# Nanobody substitutions against a helical HPt domain

A histidine stands out on the helical surface considered here, with small, oily and charged residues nearby. The target is an HPt domain-containing protein from unclassified Acidobacteriota, and the sequence may be just one domain of it.

Target sequence: MAKNFIDLEELLERTENDRELMRDLLTIFKEEFPQRHQALREAVKSVNATQVVMEAHALKGMLSNLAAVEAATAVGELERLGRKNETSKFLESLSRFEAIAKELSRQVEACMAEVSG

Starting nanobody (VHH): QLQLVESGGGLVQAGGSLRLSCTASGFSLLMGWFRQGPGKEREFVASILRRSSNTYYADSVKGRFTISRDNAKNTLYLQMNSLKSEDTAVYYCATGYGYDLEQIGPEDYDYWGKGTRVTVSS

In silico complex, binder last:
């Protein structure tokens, strides 16, 4: 598959070839994503639209910084649903995001090995 | 949930010093201090990147305030020297996933503390 959810070439361009900044962005993802993901899941399960907006927005920022555009778009949909109070769609939207995020997390680990190596 | 808790505020005479602290369960890439004075909008004070010594300051505090952090303690600091009455405000700790230190708007930060009050008497 193929589908790359993180684009290293785009990340290099975005960070102006600053490998230390790239390492920081990847490290922040590794350290913070599990906790932010869990917070988003809890907000969805409790049908807390305000909290969904907050956590989805933060995740969207984190993912955009990694040039992980598809993941950012997917979680951005949760942000949009929260702002419109379309809470009945939360679980389906979360499921789509989580499928992308699972593969993204695997790819980030591979990227971190390349950047360190 | 990520929570930020400020401390160290109080009453101080003009020319004095205070050190504010902000503790959290974790910080993101961009960390900063904002303040809101009486009858004013919340304004940027200083920012620092989590993993570098790069800092940025509002013109009104340059040379008097120093932002710093201790990543091992998940603590952000603001050392405030040569305080003026104009520095009277509620000071807020904030963090977010931006990486541009010159992003000085509140919308560039995702998580906020409840604030600590600093009063500078003449």
């Amino acid at each position: 598959m193929a589908k790359n959810f993180i684009d290293l070439e785009e990340l290099l361009e975005r960070t102006e070839n600053d490998r230390e900044l790239m390492r920081d962005l990847l490290t922040i993802f590794k350290e913070e994503f599990p906790q932010r993901h869990q917070a988003l899941r809890e907000a969805v399960k409790s049908v807390n639209a305000t909290q969904v907006v907050m956590e989805a927005h933060a995740l969207k920022g984190m993912l955009s910084n990694l040039a992980a555009v598809e993941a950012a778009t997917a979680v951005g949909e949760l942000e949009r649903l929260g702002r419109k109070n379309e809470t009945s769609k939360f679980l389906e939207s979360l499921s789509r995001f989580e499928a992308i995020a699972k593969e993204l997390s695997r790819q980030v680990e591979a990227c971190m090995a390349e950047v360190s190596g | 949930q990520l929570q930020l808790v400020e401390s160290g505020g109080g009453l101080v005479q003009a020319g004095g010093s205070l050190r504010l602290s902000c503790t959290a369960s974790g910080f993101s890439l961009l960390m900063g201090w904002f303040r809101q004075g009486p009858g004013k909008e919340r304004e940027f004070v200083a920012s620092i990147l989590r993993r570098s010594s790069n800092t940025y300051y509002a013109d009104s505090v340059k040379g008097r305030f120093t932002i710093s952090r201790d990543n091992a303690k998940n603590t952000l600091y603001l050392q405030m020297n040569s305080l003026k009455s104009e520095d009277t405000a509620v000071y807020y700790c904030a963090t977010g996933y931006g990486y541009d230190l010159e992003q000085i708007g509140p919308e560039d930060y995702d998580y906020w503390g409840k604030g600590t009050r600093v009063t500078v008497s003449s």

All structures and binding effects here come from computed models of the complex, not from measurements. Residues are numbered sequentially along each chain, without an antibody numbering scheme. Each substitution is made in the binder and compared with the working design, the best one so far. At first this is the starting nanobody, which has no reliable placement on the target.

## Design 1: R50->A

Alanine replaces a long, positive arginine that has no known target partner. The predicted effect is negative. The binder's placement stays uncertain, so contacts cannot explain the result.

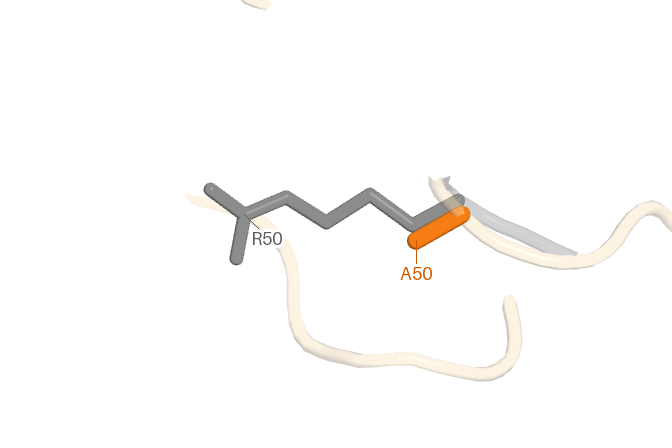
R50->A, with the old binder laid onto the new pose, the old side chain gray and the new one orange; target residues, blue in close-ups, are too distant to appear here. In every panel, a dashed line is a polar contact in that particular model; the text follows the consensus of the predictions, so the two can differ.

## Design 2: Y97->D

An aromatic tyrosine, also without defined contacts, becomes a small, acidic aspartate. The result is a predicted loss. No dependable pose emerges to suggest why.

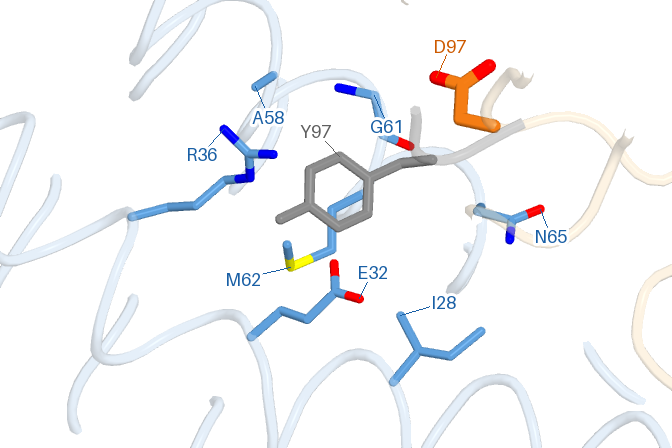
Y97->D, with target residues including I28, E32, R36 and M62.

## Design 3: Y97->L

The same tyrosine becomes leucine, which is hydrophobic but has no ring or hydroxyl. Again the predicted effect is negative, and the complex remains too uncertain to interpret.

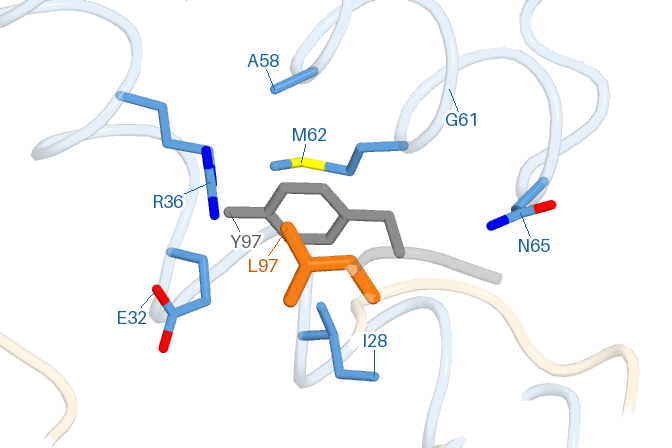
Y97->L, with target residues including I28, A58, G61 and M62.

## Design 4: R51->Y

Binder R51, whose partners are unknown, trades its charge for an aromatic ring. This brings a predicted loss, with the binder still unsettled on the target.

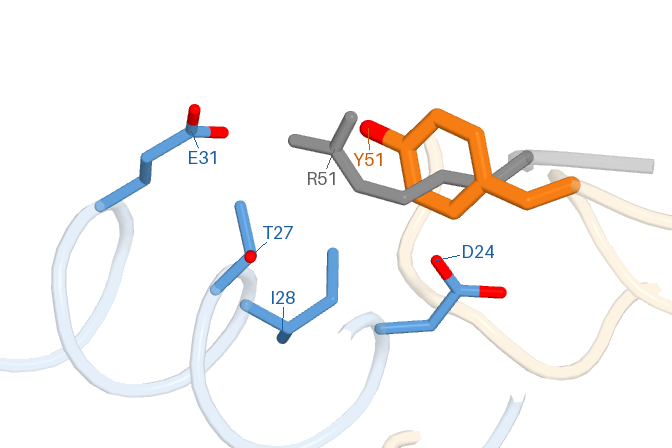
R51->Y, with target D24, T27, I28 and E31.

## Design 5: G98->F

Bulky phenylalanine replaces a glycine with no established contacts. A predicted loss follows. The loop may need glycine's flexibility, but there is no trustworthy pose to check this against.

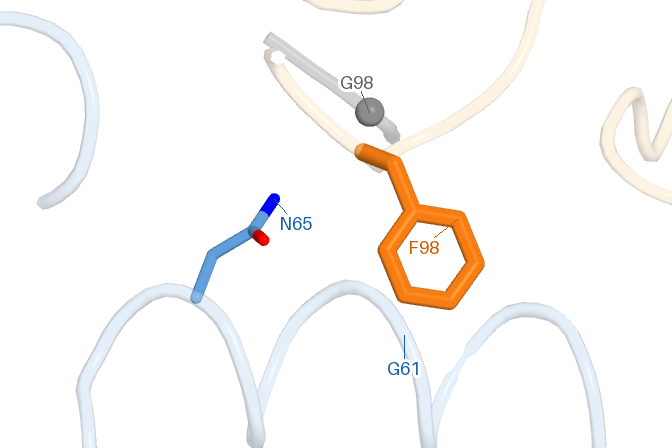
G98->F, with target G61 and N65.

## Design 6: D110->Y

Still in the starting nanobody, an aspartate with no assignable partner becomes tyrosine. The predicted effect is positive, and Y110 enters the working design.

The binder now has a credible pose, with Y110 lying against target H57, A58 and G61. Alanine and glycine leave a shallow patch on a helix, which a broad ring probably covers better than a short, water-seeking carboxylate.

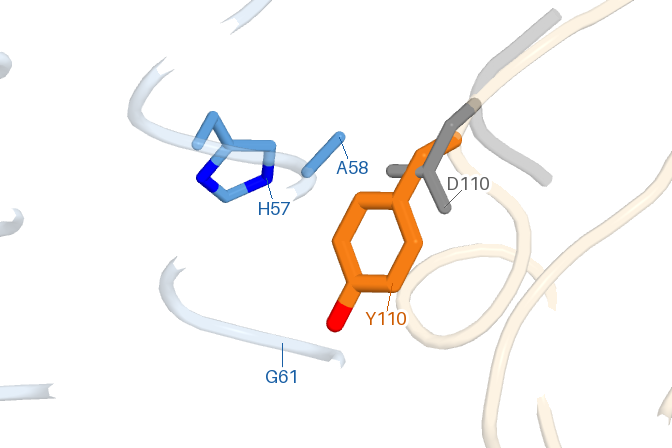
D110->Y, with target H57, A58 and G61.

## Design 7: R51->G

In the new working design, R51 rests against target E20 and forms salt bridges with E20 and D24. Glycine removes that side chain, giving a predicted loss.

The pose becomes uncertain again. Lost charge pairing is a likely cause, although a looser backbone could contribute.

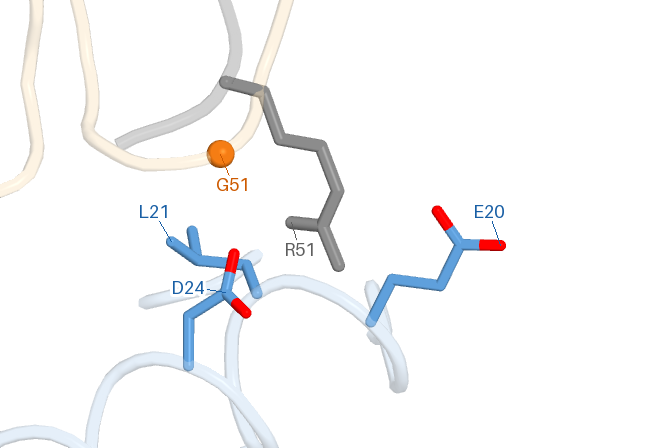
R51->G, with target E20, L21 and D24.

## Design 8: Y99->N

Binder Y99 sits against target T15, L21, L25 and N65. Replacing it with small, polar asparagine causes a large predicted loss.

The binder can no longer be placed reliably. Asparagine probably cannot cover the two target leucines as an aromatic ring does.

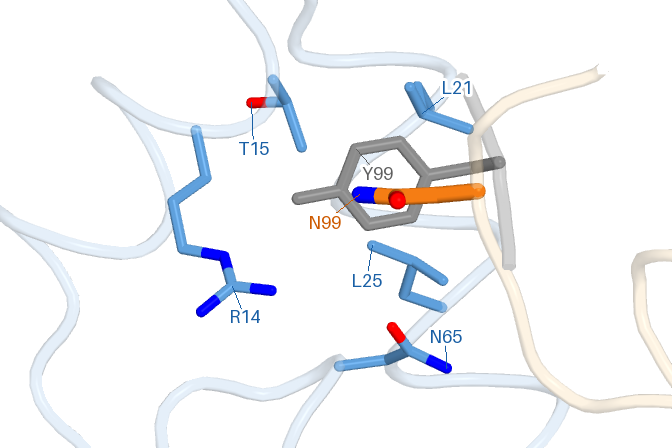
Y99->N, with target R14, T15, L21, L25 and N65.

## Design 9: Y99->F

Phenylalanine keeps the ring that meets target T15, L21, L25 and N65 and drops only the hydroxyl. This yields a predicted gain, and F99 is carried forward with Y110.

F99 retains those neighbours and also reaches target R14. Together with the asparagine result, this suggests that the patch favors a large hydrophobic group and has little use for a polar tip.

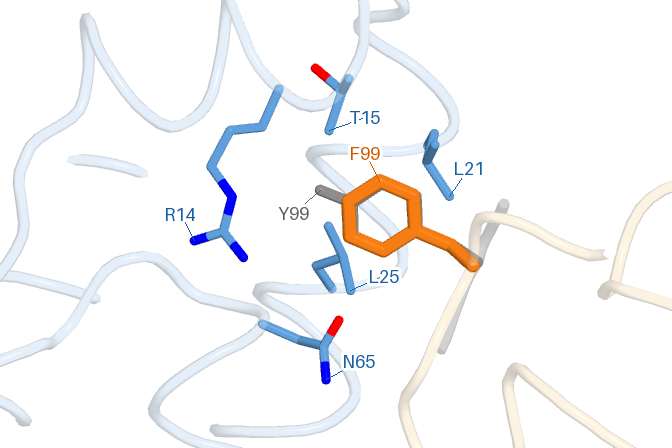
Y99->F, with target R14, T15, L21, L25 and N65.

## Design 10: F27->Y

Binder F27 contacts target T27 and I28 and makes a backbone hydrogen bond to E32. Adding a hydroxyl to its ring has a negative predicted effect.

Y27 stays against I28 and hydrogen-bonds to target D24, but its T27 and E32 contacts disappear. Elsewhere, binder Y97 and Y111 gain hydrogen bonds to target R36 and E32, respectively. Binder R50 leaves D24, and Y97 and Y110 leave target G61. The new hydrogen bonds may not repay the lost packing, since polar groups must give up water to form them.

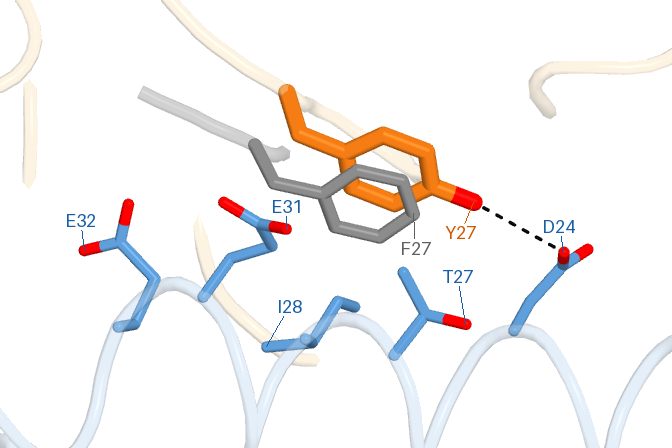
F27->Y, with target D24, T27, I28, E31 and E32.

## Design 11: R50->H

Binder R50, which lies against target D24, becomes a shorter, mostly neutral histidine. The predicted loss is large.

H50 only grazes D24. Removing positive charge beside an acidic surface may matter, but this one contact does not explain the size of the effect.

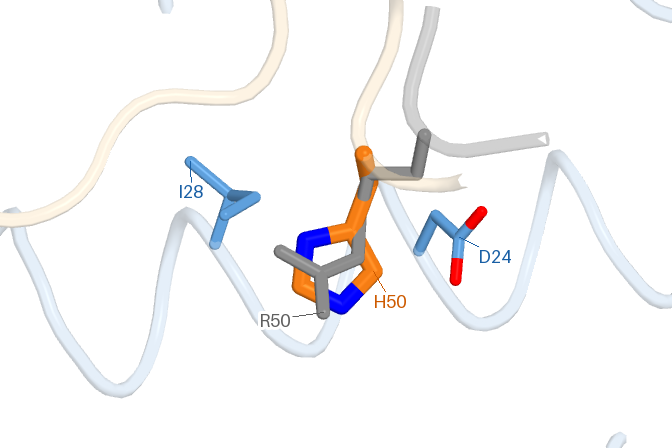
R50->H, with target D24 and I28.

## Design 12: Y97->H

Binder Y97 spans target I28, A58, G61 and M62. Histidine offers a smaller, more polar ring, and the predicted effect is strongly negative.

No convincing pose remains. Histidine plausibly fills this largely nonpolar surface less well.

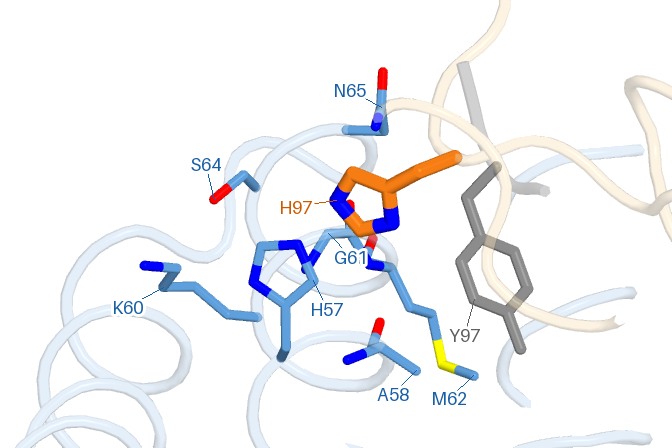
Y97->H, with the variant laid onto the earlier design's pose, beside target residues including H57, A58, G61 and M62.

## Design 13: Y97->F

Here the tyrosine against target I28, A58, G61 and M62 gives up only its hydroxyl. The outcome is a large predicted loss.

F97 keeps A58 and M62, loses I28 and G61, meets target E32 and makes a backbone hydrogen bond to N65. The hydroxyl may help position the ring, although the working design shows no hydrogen bond from it to the target. The same chemical change thus has opposite predicted effects at binder positions 97 and 99.

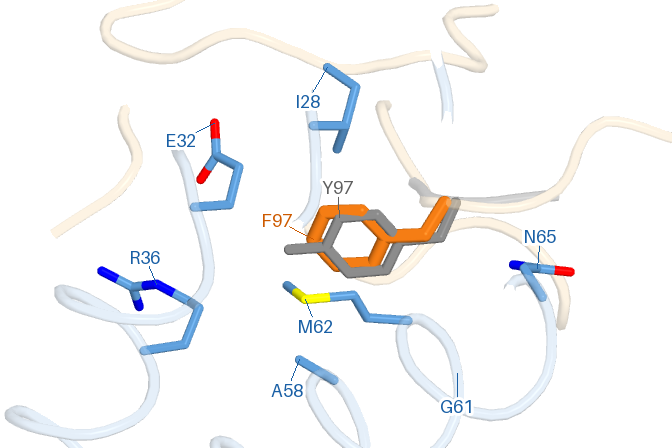
Y97->F, with target residues including I28, E32, A58, M62 and N65.

## Design 14: Y97->R

Flexible, charged arginine replaces the ring that covers target I28, A58, G61 and M62. A large predicted loss results.

The binder's position becomes unclear. With aspartate, leucine, histidine and phenylalanine also disfavored, this position seems to need tyrosine's particular combination of shape and polarity.

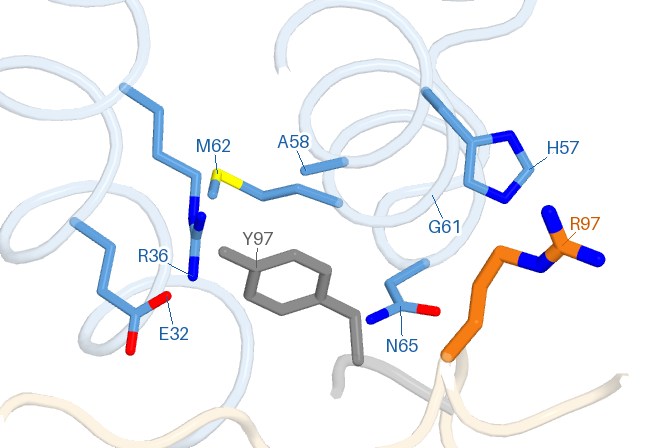
Y97->R, with target residues including E32, R36, H57 and M62.

## Design 15: F99->D

Binder F99, in contact with target R14, T15, L21, L25 and N65, becomes aspartate. The predicted effect is strongly negative.

D99 merely brushes R14, and the pose shifts. Binder L2 meets target I28, binder S28 hydrogen-bonds to N65, binder R50 moves from D24 to L21, and binder R51 loses its packing and salt bridge with E20. As with asparagine, a small polar group appears unable to replace the hydrophobic anchor, even with a target arginine nearby.

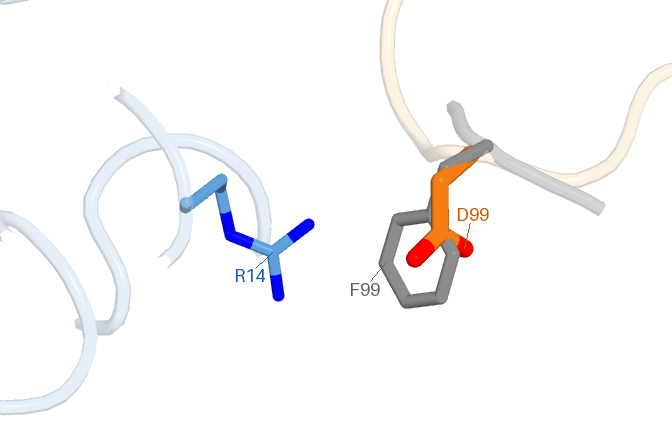
F99->D, with the old binder laid onto the new pose, beside target R14.

## Design 16: R50->A

This substitution returns in a working design where R50 has a defined neighbour, target D24. It produces a predicted loss.

A50 scarcely reaches D24. Binder R51 now lies against D24 and gives up its packing and salt bridge with target E20, while binder S28 and Y111 gain hydrogen bonds to target E32 and R36, respectively. R50 may contribute through its charge or by supporting the surrounding loops.

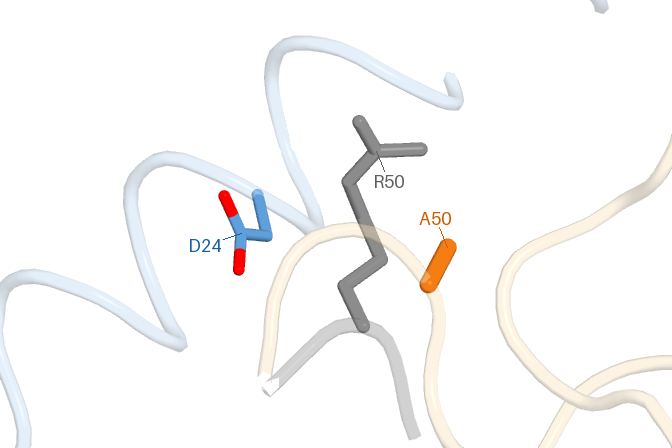
R50->A, with target D24.

## Design 17: S28->T

Binder S28 makes only glancing contact with target I28. Threonine keeps its hydroxyl and adds a methyl branch. The predicted gain is large, and T28 joins the working design.

T28 has no consistent target contact, so the effect is probably indirect, perhaps through a more restricted loop. Binder F27 gains contact with target D24, and binder Y97 and Y111 hydrogen-bond to target R36 and E32, respectively. Binder R50 leaves D24, and Y97 and Y110 leave target G61. Most of these changes also accompany F27->Y, a predicted loss, so they cannot by themselves explain the gain.

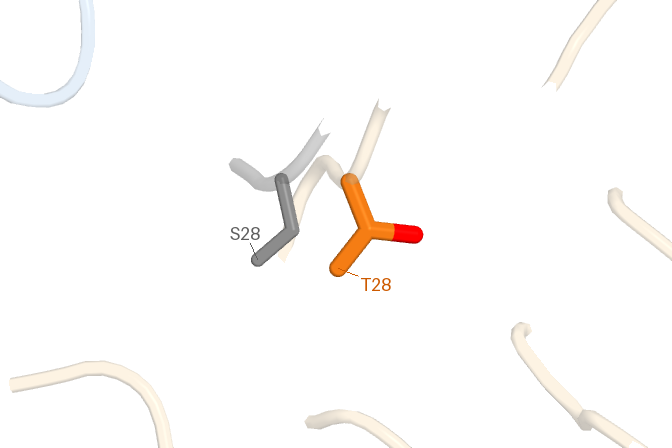
S28->T, with no target residue near enough to be drawn.

## The final design

The best design overall combines S28->T, Y99->F and D110->Y. It shows a large predicted gain over the start, and its interface is modelled with confidence.

Final sequence: QLQLVESGGGLVQAGGSLRLSCTASGFTLLMGWFRQGPGKEREFVASILRRSSNTYYADSVKGRFTISRDNAKNTLYLQMNSLKSEDTAVYYCATGYGFDLEQIGPEDYYYWGKGTRVTVSS

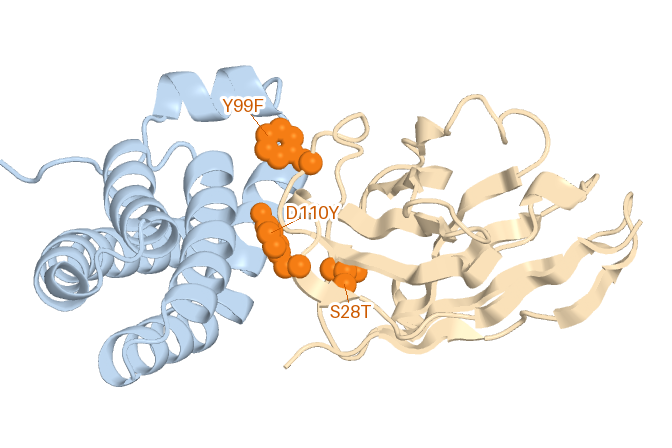
The whole final complex, with the target pale blue, the binder pale orange and the side chains changed by S28->T, Y99->F and D110->Y as orange spheres.

## What this target wants from a binder

The predictions favor aromatic side chains laid across the target's helices. Binder position 99 does best with phenylalanine, against target R14, T15, L21 and L25. Position 97 favors tyrosine, which in the final model contacts target I28, E32, A58 and M62, hydrogen-bonds to E32 and R36, and makes a backbone hydrogen bond to N65. Tyrosine is preferred to aspartate at position 110, beside target A58, and phenylalanine to tyrosine at position 27, over target D24, T27 and I28.

Around these rings, the models favor arginine at binder position 51, paired with target E20. They also favor binder R50 and T28, although neither has a steady target contact in the final complex.

Other binder residues contribute contacts but have untested preferences. L29 covers target L21, D24, L25 and I28, E107 makes a backbone hydrogen bond to target H57, and Y111 rests against and hydrogen-bonds to target E32.

The predictions argue against small polar residues at binder position 99, any of the tested replacements for Y97, and removing either arginine. Phenylalanine at position 98 is also disfavored, though that evidence comes only from the poorly placed starting nanobody.